# Side-chain preferences of a minibinder against a tautomerase family protein

The target is a tautomerase family protein from Bacteroidota, and the sequence used here may represent a single domain. Its binding site consists of two helical segments and their adjoining loops, which a 93-residue minibinder faces with four β-strands.

Target sequence: MPFVQIFIPEGTVAEEKKALSAAVHESLVNVFRIPQDDFFQVVRTVPAEDLFYADSYLGIQHSAKLVYVHITAREGRSPDLKKALYKAIAGAIAANTGFSINDVIIVLSENSGDNWSFGQGIGQYMQ

Starting binder sequence: KFINIRLPADITKEEIEENKEELIKQLNSDEPNKVFINSTDSDDPELVKAGEELQKIIKDFAEENDYKEVAFDLVKAEDDGEITYLFLGYIKK

Computed backbone of the complex, before any changes:
Amino acid sequence: MPFVQIFIPEGTVAEEKKALSAAVHESLVNVFRIPQDDFFQVVRTVPAEDLFYADSYLGIQHSAKLVYVHITAREGRSPDLKKALYKAIAGAIAANTGFSINDVIIVLSENSGDNWSFGQGIGQYMQ
Amino acid sequence: KFINIRLPADITKEEIEENKEELIKQLNSDEPNKVFINSTDSDDPELVKAGEELQKIIKDFAEENDYKEVAFDLVKAEDDGEITYLFLGYIKK
Repeated sequence: MPFVQIFIPEGTVAEEKKALSAAVHESLVNVFRIPQDDFFQVVRTVPAEDLFYADSYLGIQHSAKLVYVHITAREGRSPDLKKALYKAIAGAIAANTGFSINDVIIVLSENSGDNWSFGQGIGQYMQ
Repeated sequence: KFINIRLPADITKEEIEENKEELIKQLNSDEPNKVFINSTDSDDPELVKAGEELQKIIKDFAEENDYKEVAFDLVKAEDDGEITYLFLGYIKK
């Protein structure tokens, strides 16, 4: 089960937040082949003065309409699947929102099953 | 709109044609902006060719309908001994 955190500038309306959430989730479902019901996300708006980014990085130009996507997932997926996931997320966000593909920054963090608890204080992956 | 077409390793030629027909139907839906995550479940040349044909249908549709933003990509992924081709794309008016 991936856990998703999405950070966007304040002023993003509820419809666009839903589109961002769906873009990330459907990409995970279709590329990482997670169950449709493995839907765990937090979408947070950030005041413009609290959002820090480079205007240009590795040849990519960034604007104030930036989206950070942080995904924590169980380890074990191949580099090729990760490449596909980044392309799918960025493309889906660009297609379904006003965010530019250039402004989608993704960080994937991986950990072992020992690092997950989904309730009751139980490590469900540690059986 | 998300469009996900999976071509399993045991798919028939008849079923591939049905998927092409369904893709054309979804392309003509009311929502102009579309995201595609189409895939094969093997590296069988016939399945890869079918995935490429699905991608070509999308490219031709986008050109014929003057879409302003389009992007397409192909990723070959090997995971736990299983090979998948992922045909990624989006079209936006």

Each round applies one binder mutation to the best design so far, producing a ranked series of variants. However plausible they appear, all structures and binding effects described here are computed predictions, not measurements.

## The strands facing the target helices

Round 1 tests p.Val35Ser on strand 2, where the valine rests against target Ala92. Predicted binding is far weaker than for the starting design. The variant cannot be placed reliably on the target, so the loss of nonpolar packing is only a possible cause.

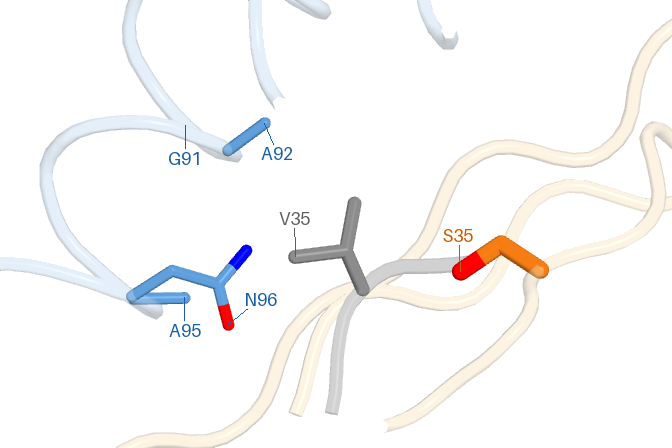
The p.Val35Ser variant laid onto the earlier pose near target Ala92 and Asn96, with the old side chain gray, the new one orange and target residues blue. Only one of the repeated predictions is pictured each time, with dashes for its possible hydrogen bonds; the description keeps to bonds found in a majority of the models.

In round 2, p.Asp79Ile replaces a strand 3 aspartate that touches target Leu81. The mutation seems to hurt modelled binding. Isoleucine reaches target Arg33 as well as Leu81, but binder Asp41 loses its salt bridge to Arg33 and binder Phe2 leaves target Ala22, which may outweigh the added packing.

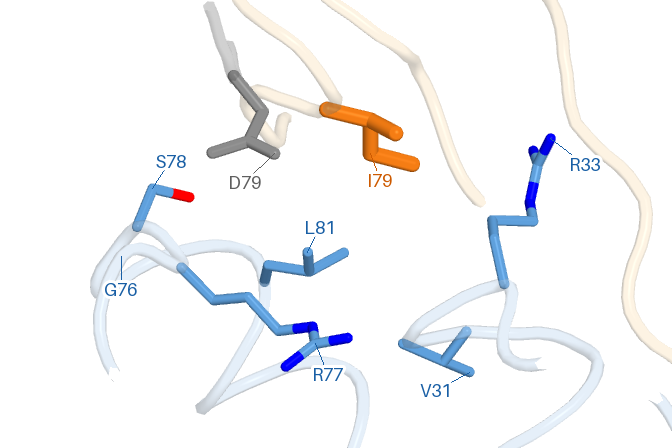
The p.Asp79Ile site with target Arg33, Ser78 and Leu81.

Round 3 introduces p.Leu86Phe on strand 4, where leucine only grazes target Leu81 and Ala84. The variant is predicted to be a far better binder and becomes the best design so far. The ring lies against target Val31, Leu81 and Ala84, probably filling a hydrophobic space between the helices. Elsewhere, binder Asp79 gains a hydrogen bond to target Ser78, while binder Asn4 loses one to target Asn30.

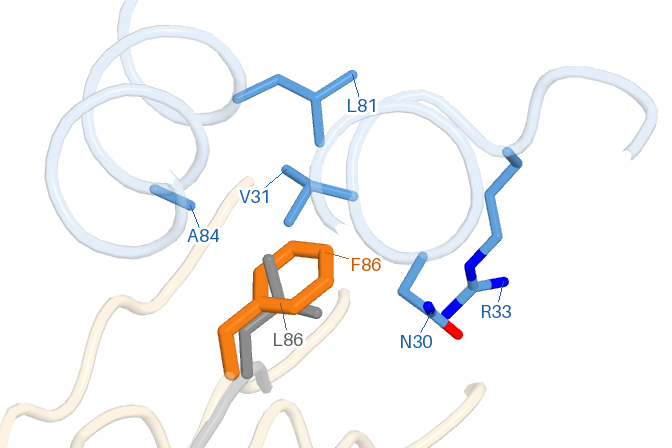
The p.Leu86Phe site with target Val31, Leu81 and Ala84.

Round 4 enlarges the ring touching target Val31, Leu81 and Ala84 through p.Phe86Trp. Judged against the best design so far, it confers diminished predicted binding. Tryptophan keeps those partners and adds target Asn30 and Arg33. The extra contacts bring no net benefit, perhaps because the bulkier, partly polar indole fits less comfortably.

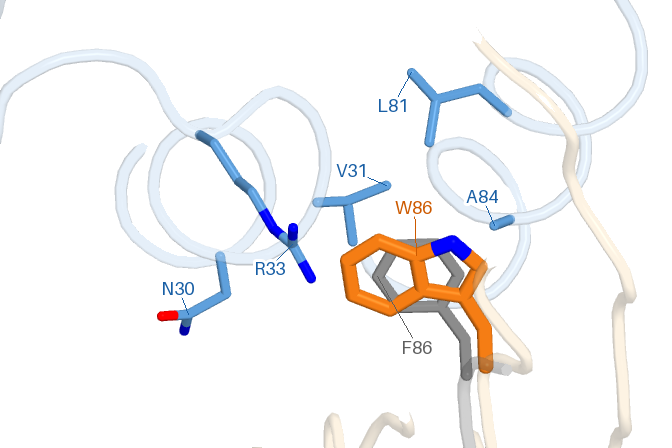
The p.Phe86Trp site with target Asn30, Val31, Arg33, Leu81 and Ala84.

## Polar positions on strands 1 and 3

In round 5, p.Lys76Glu reverses the charge of a strand 3 residue in marginal contact with target Asp80. The computed consequence for complex formation is a large loss. Glutamate is equally peripheral, but binder Ile37 loses its packing on target Ser27 and Ala88, and binder Ser39 its hydrogen bond to target Arg33. Repulsion from Asp80 might shift the binder.

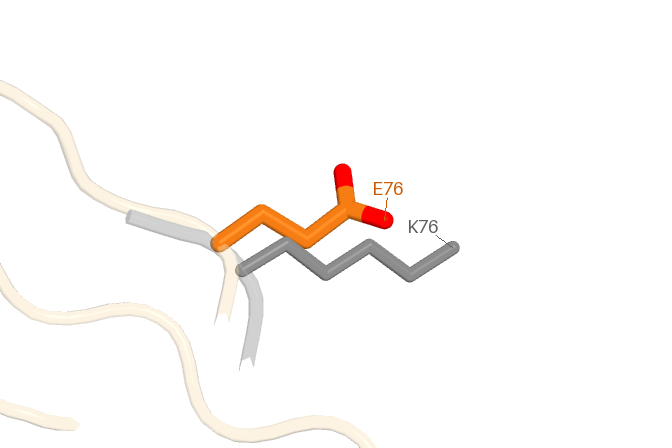
The p.Lys76Glu site, with no target residue near enough to draw.

Round 6 applies p.Asn4Met to a strand 1 residue lying against target Asn30. In short, binding is expected to be much worse. Methionine still touches Asn30, but binder Ile37 and Ser39 lose the same contacts as in round 5. A longer, nonpolar side chain may sit poorly on this polar patch and disturb strand 2.

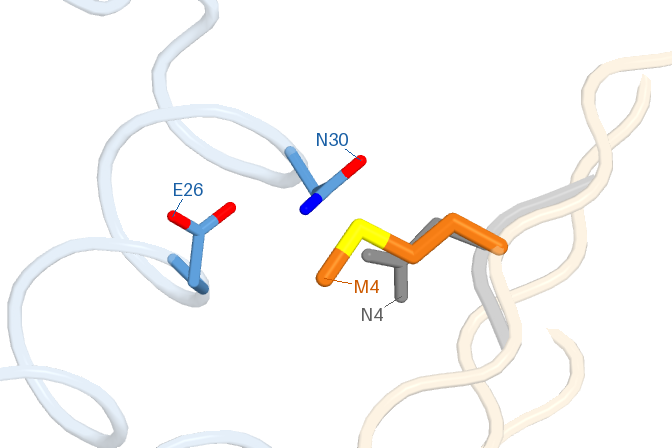
The p.Asn4Met site with target Glu26 and Asn30.

Round 7 tests p.Asp79Tyr, replacing an aspartate that touches target Leu81 and now hydrogen-bonds to both the backbone and side chain of target Ser78. Relative to the best design so far, predicted binding is weaker. Tyrosine meets target Arg77 and Leu81 but gives up Ser78, suggesting that a short hydrogen-bond acceptor suits this loop better than a ring.

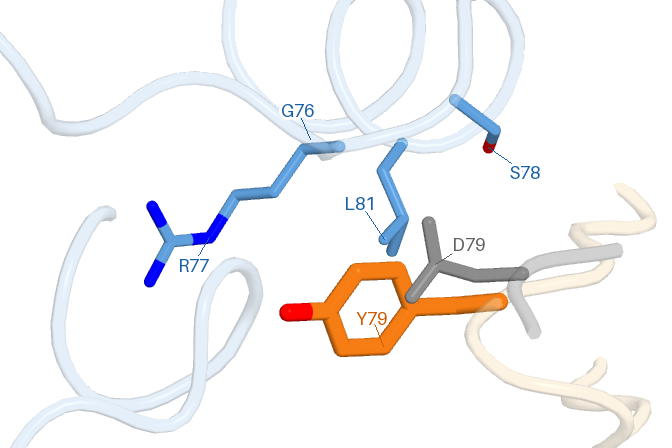
The p.Asp79Tyr site with target Arg77, Ser78 and Leu81.

## The nonpolar face of the sheet

In round 8, p.Leu88Phe replaces a strand 4 leucine resting on target Ala84. The mutation appears to hurt modelled binding severely. Phenylalanine adds contact with target Lys87 and Ala88, while binder Ile37 loses target Ser27 and Ala88, and binder Tyr90 loses target Gly91. The ring probably crowds its neighbours away from the helices.

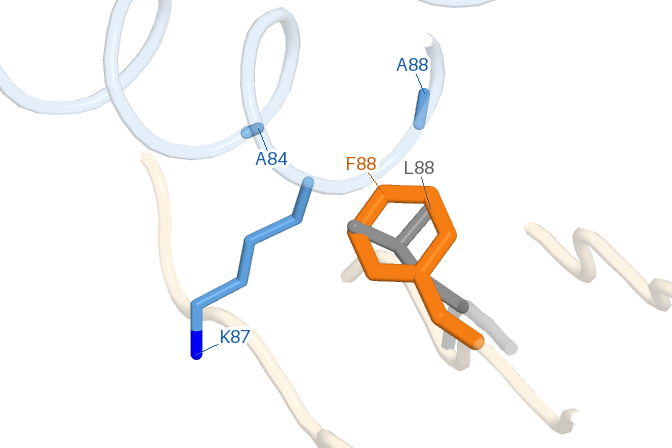
The p.Leu88Phe site with target Ala84, Lys87 and Ala88.

Round 9 introduces p.Phe86Val at the ring spanning target Val31, Leu81 and Ala84. The variant is predicted to bind far worse than the best design so far, and no dependable pose emerges. Valine is presumably too short to bridge a gap that even leucine scarcely reaches into.

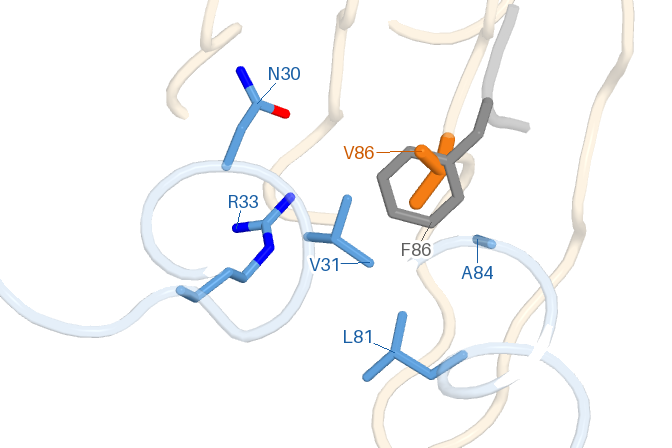
The p.Phe86Val site with target Val31, Leu81 and Ala84.

Round 10 applies p.Ile37Asn on strand 2, where isoleucine contacts target Ser27, Asn30 and Ala88. The mutation confers greatly diminished predicted binding. The arrangement of the complex becomes uncertain, but a polar amide is plausibly a poor substitute for a branched hydrocarbon that touches both helices.

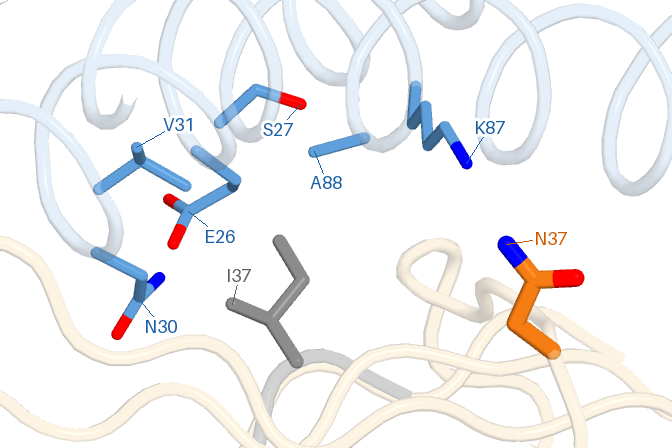
The p.Ile37Asn variant laid onto the earlier pose, with target Ser27, Asn30 and Ala88.

In round 11, p.Ala77Val alters a strand 3 alanine set against target Asp80 and Leu81. The modelled effect on complex formation is a large loss. With no trustworthy pose, the cause remains open, although there may be room for little more than a methyl group.

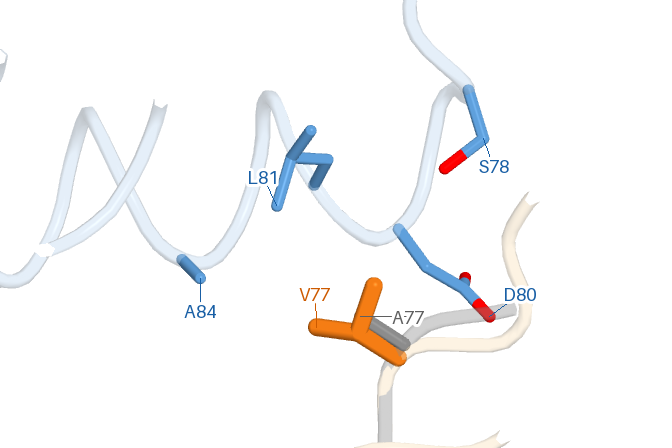
The p.Ala77Val site with target Asp80 and Leu81.

## Contacts near target Arg33 and Lys87

Round 12 tests p.Arg6Asn on strand 1, where arginine lies against the similarly charged target Arg33. The prediction is essentially no change in binding, and arginine is retained. Asparagine only brushes Arg33, so relief of repulsion may be offset by lost packing.

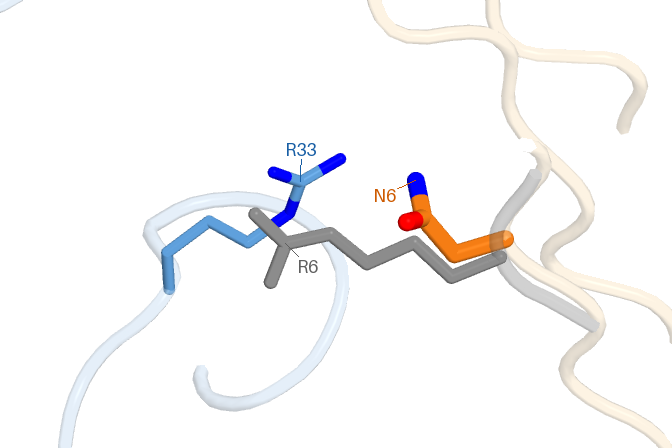
The p.Arg6Asn site with target Arg33.

Round 13 exchanges the leucine on target Ala84 for its isomer through p.Leu88Ile. Predicted binding is about equivalent to that of the best design so far, so leucine stays. Isoleucine touches target Ala84, Lys87 and Ala88, as phenylalanine does, but its smaller size apparently leaves neighbouring contacts undisturbed.

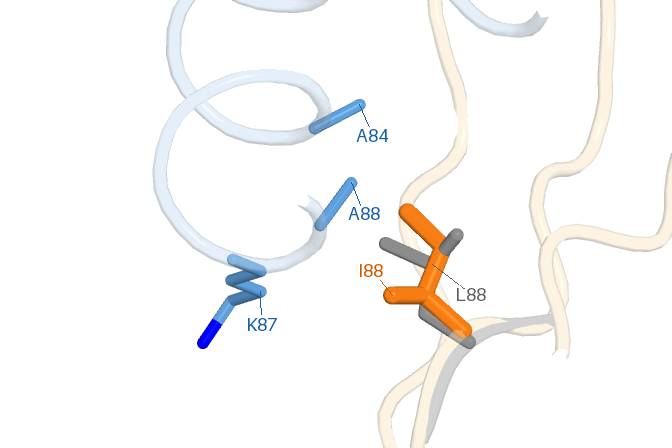
The p.Leu88Ile site with target Ala84, Lys87 and Ala88.

## Strands 1 and 2 and the binder's second helix

In round 14, p.Lys1Gly removes the side chain of the N-terminal residue, which makes only glancing contact with target Asn96. The mutation seems to help modelled binding and is carried forward alongside Phe86. Glycine forms a backbone hydrogen bond to Asn96, as lysine does in the starting design, and its flexibility may make that bond easier to maintain. Binder Leu88 and Tyr90 also regain contact with target Lys87 and Ile101, respectively.

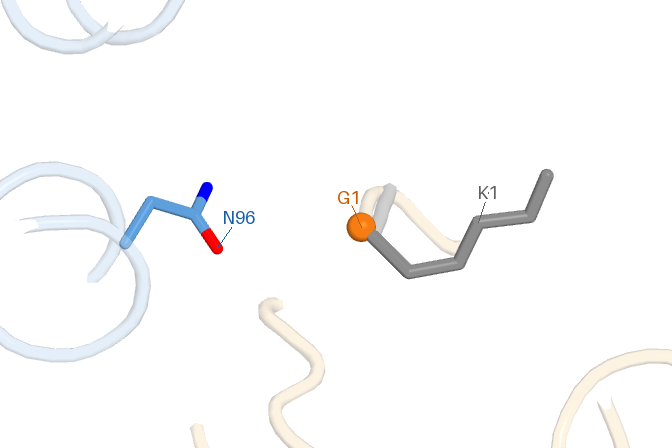
The p.Lys1Gly site with target Asn96.

Round 15 repeats p.Val35Ser, with the valine now touching target Gly91 and Ala92. The variant is predicted to be a better binder and becomes the best design so far. Serine keeps Ala92 and hydrogen-bonds to target Asn96. Binder Phe2 also gains contact with Asn96 and binder Asn4 bonds to target Glu26, although binder Asn33 loses its bond to the backbone of target Ala95.

The contrast with round 1 suggests that the hydroxyl is useful only when the binder is suitably seated. The two backgrounds differ by both Phe86 and Gly1, so neither alone can be credited with the reversal.

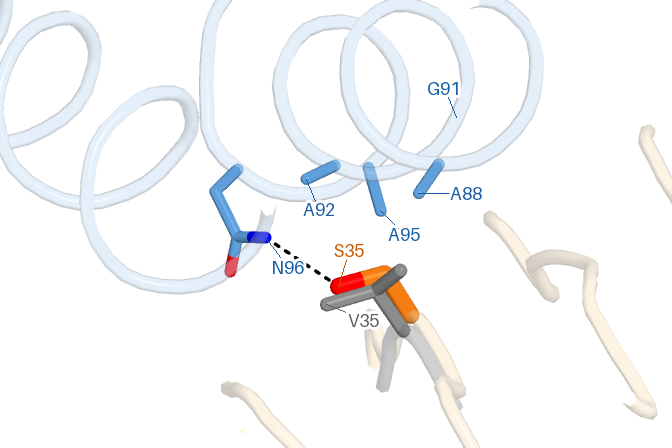
The p.Val35Ser site with target Gly91, Ala92 and Asn96.

Round 16 introduces p.Asn4Phe, replacing an asparagine that hydrogen-bonds to target Glu26 and touches target Asn30. Judged against the best design so far, it sharply diminishes predicted binding. No reliable pose is obtained. Like methionine, phenylalanine is larger and lacks the amide, which probably makes it unsuitable here.

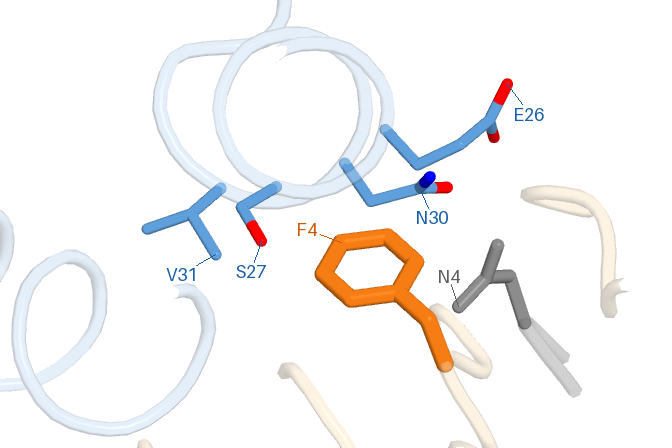
The p.Asn4Phe variant laid onto the earlier pose, with target Glu26 and Asn30.

In round 17, p.Glu52Lys reverses a charge on binder helix 2, at a residue with no persistent target contact. It makes no appreciable difference to computed complex formation and is not retained. Lysine likewise finds no stable partner, consistent with a position outside the interface.

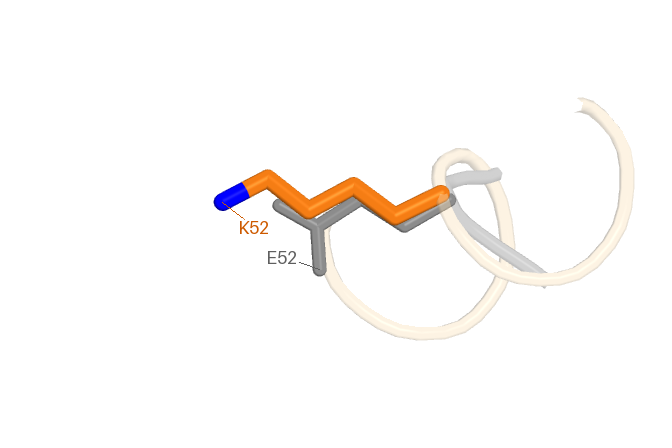
The p.Glu52Lys site, with no target residue near enough to draw.

Round 18 applies p.Ser35Ile to the serine that touches target Ala92 and bonds to target Asn96. In brief, binding is expected to be far worse. Isoleucine keeps Ala92 but cannot form the side-chain hydrogen bond, and binder Asn4 loses its bond to target Glu26. These losses, perhaps compounded by bulk exceeding that of valine, may account for the decline.

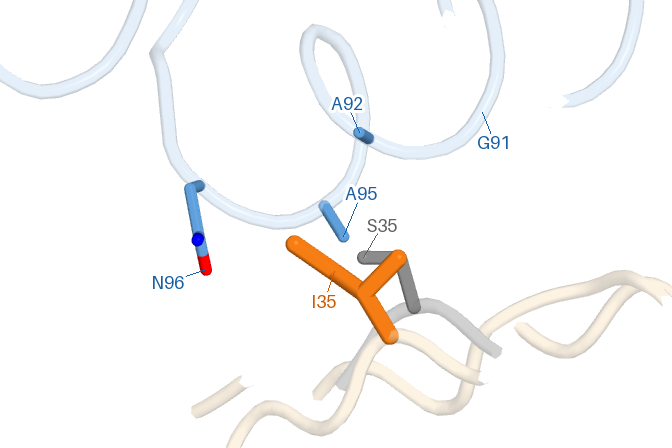
The p.Ser35Ile site with target Ala92 and Asn96.

## The interface as a whole

The best design overall is that of round 15, which carries p.Lys1Gly, p.Val35Ser and p.Leu86Phe. Its interface is modelled with confidence, and its predicted binding is far better than that of the starting design.

Final binder sequence: GFINIRLPADITKEEIEENKEELIKQLNSDEPNKSFINSTDSDDPELVKAGEELQKIIKDFAEENDYKEVAFDLVKAEDDGEITYFFLGYIKK

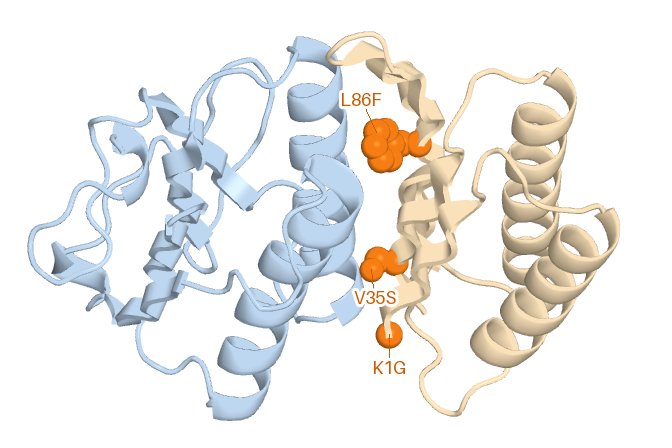
The final complex, with the target pale blue, the binder pale orange and side chains that differ from the start as orange spheres.

The predictions favor a sheet with a closely fitted nonpolar centre. On the binder, this means phenylalanine at position 86 against target Val31, Leu81 and Ala84, isoleucine at 37 across both helices, a small alanine at 77, and leucine or isoleucine at 88.

Around that centre, they favor compact hydrogen-bonding residues: binder Asp79 for target Ser78, binder Asn4 for target Glu26, and the binder's Gly1 backbone and Ser35 hydroxyl for target Asn96. The benefit of serine is seen only in the background containing Phe86 and Gly1. Binder Phe2 and Tyr90 add packing, and binder Asp41 and Asp73 form salt bridges with target Arg33 and Lys87, respectively, although these positions remain untested.

The predictions disfavor added bulk at binder position 77, phenylalanine at 88, isoleucine at 35, a polar amide at 37, negative charge at 76, large hydrophobic residues at 4 or 79, and either smaller or larger replacements for Phe86. On this surface, additional contacts appear worthwhile only when the side chain also fits the available space.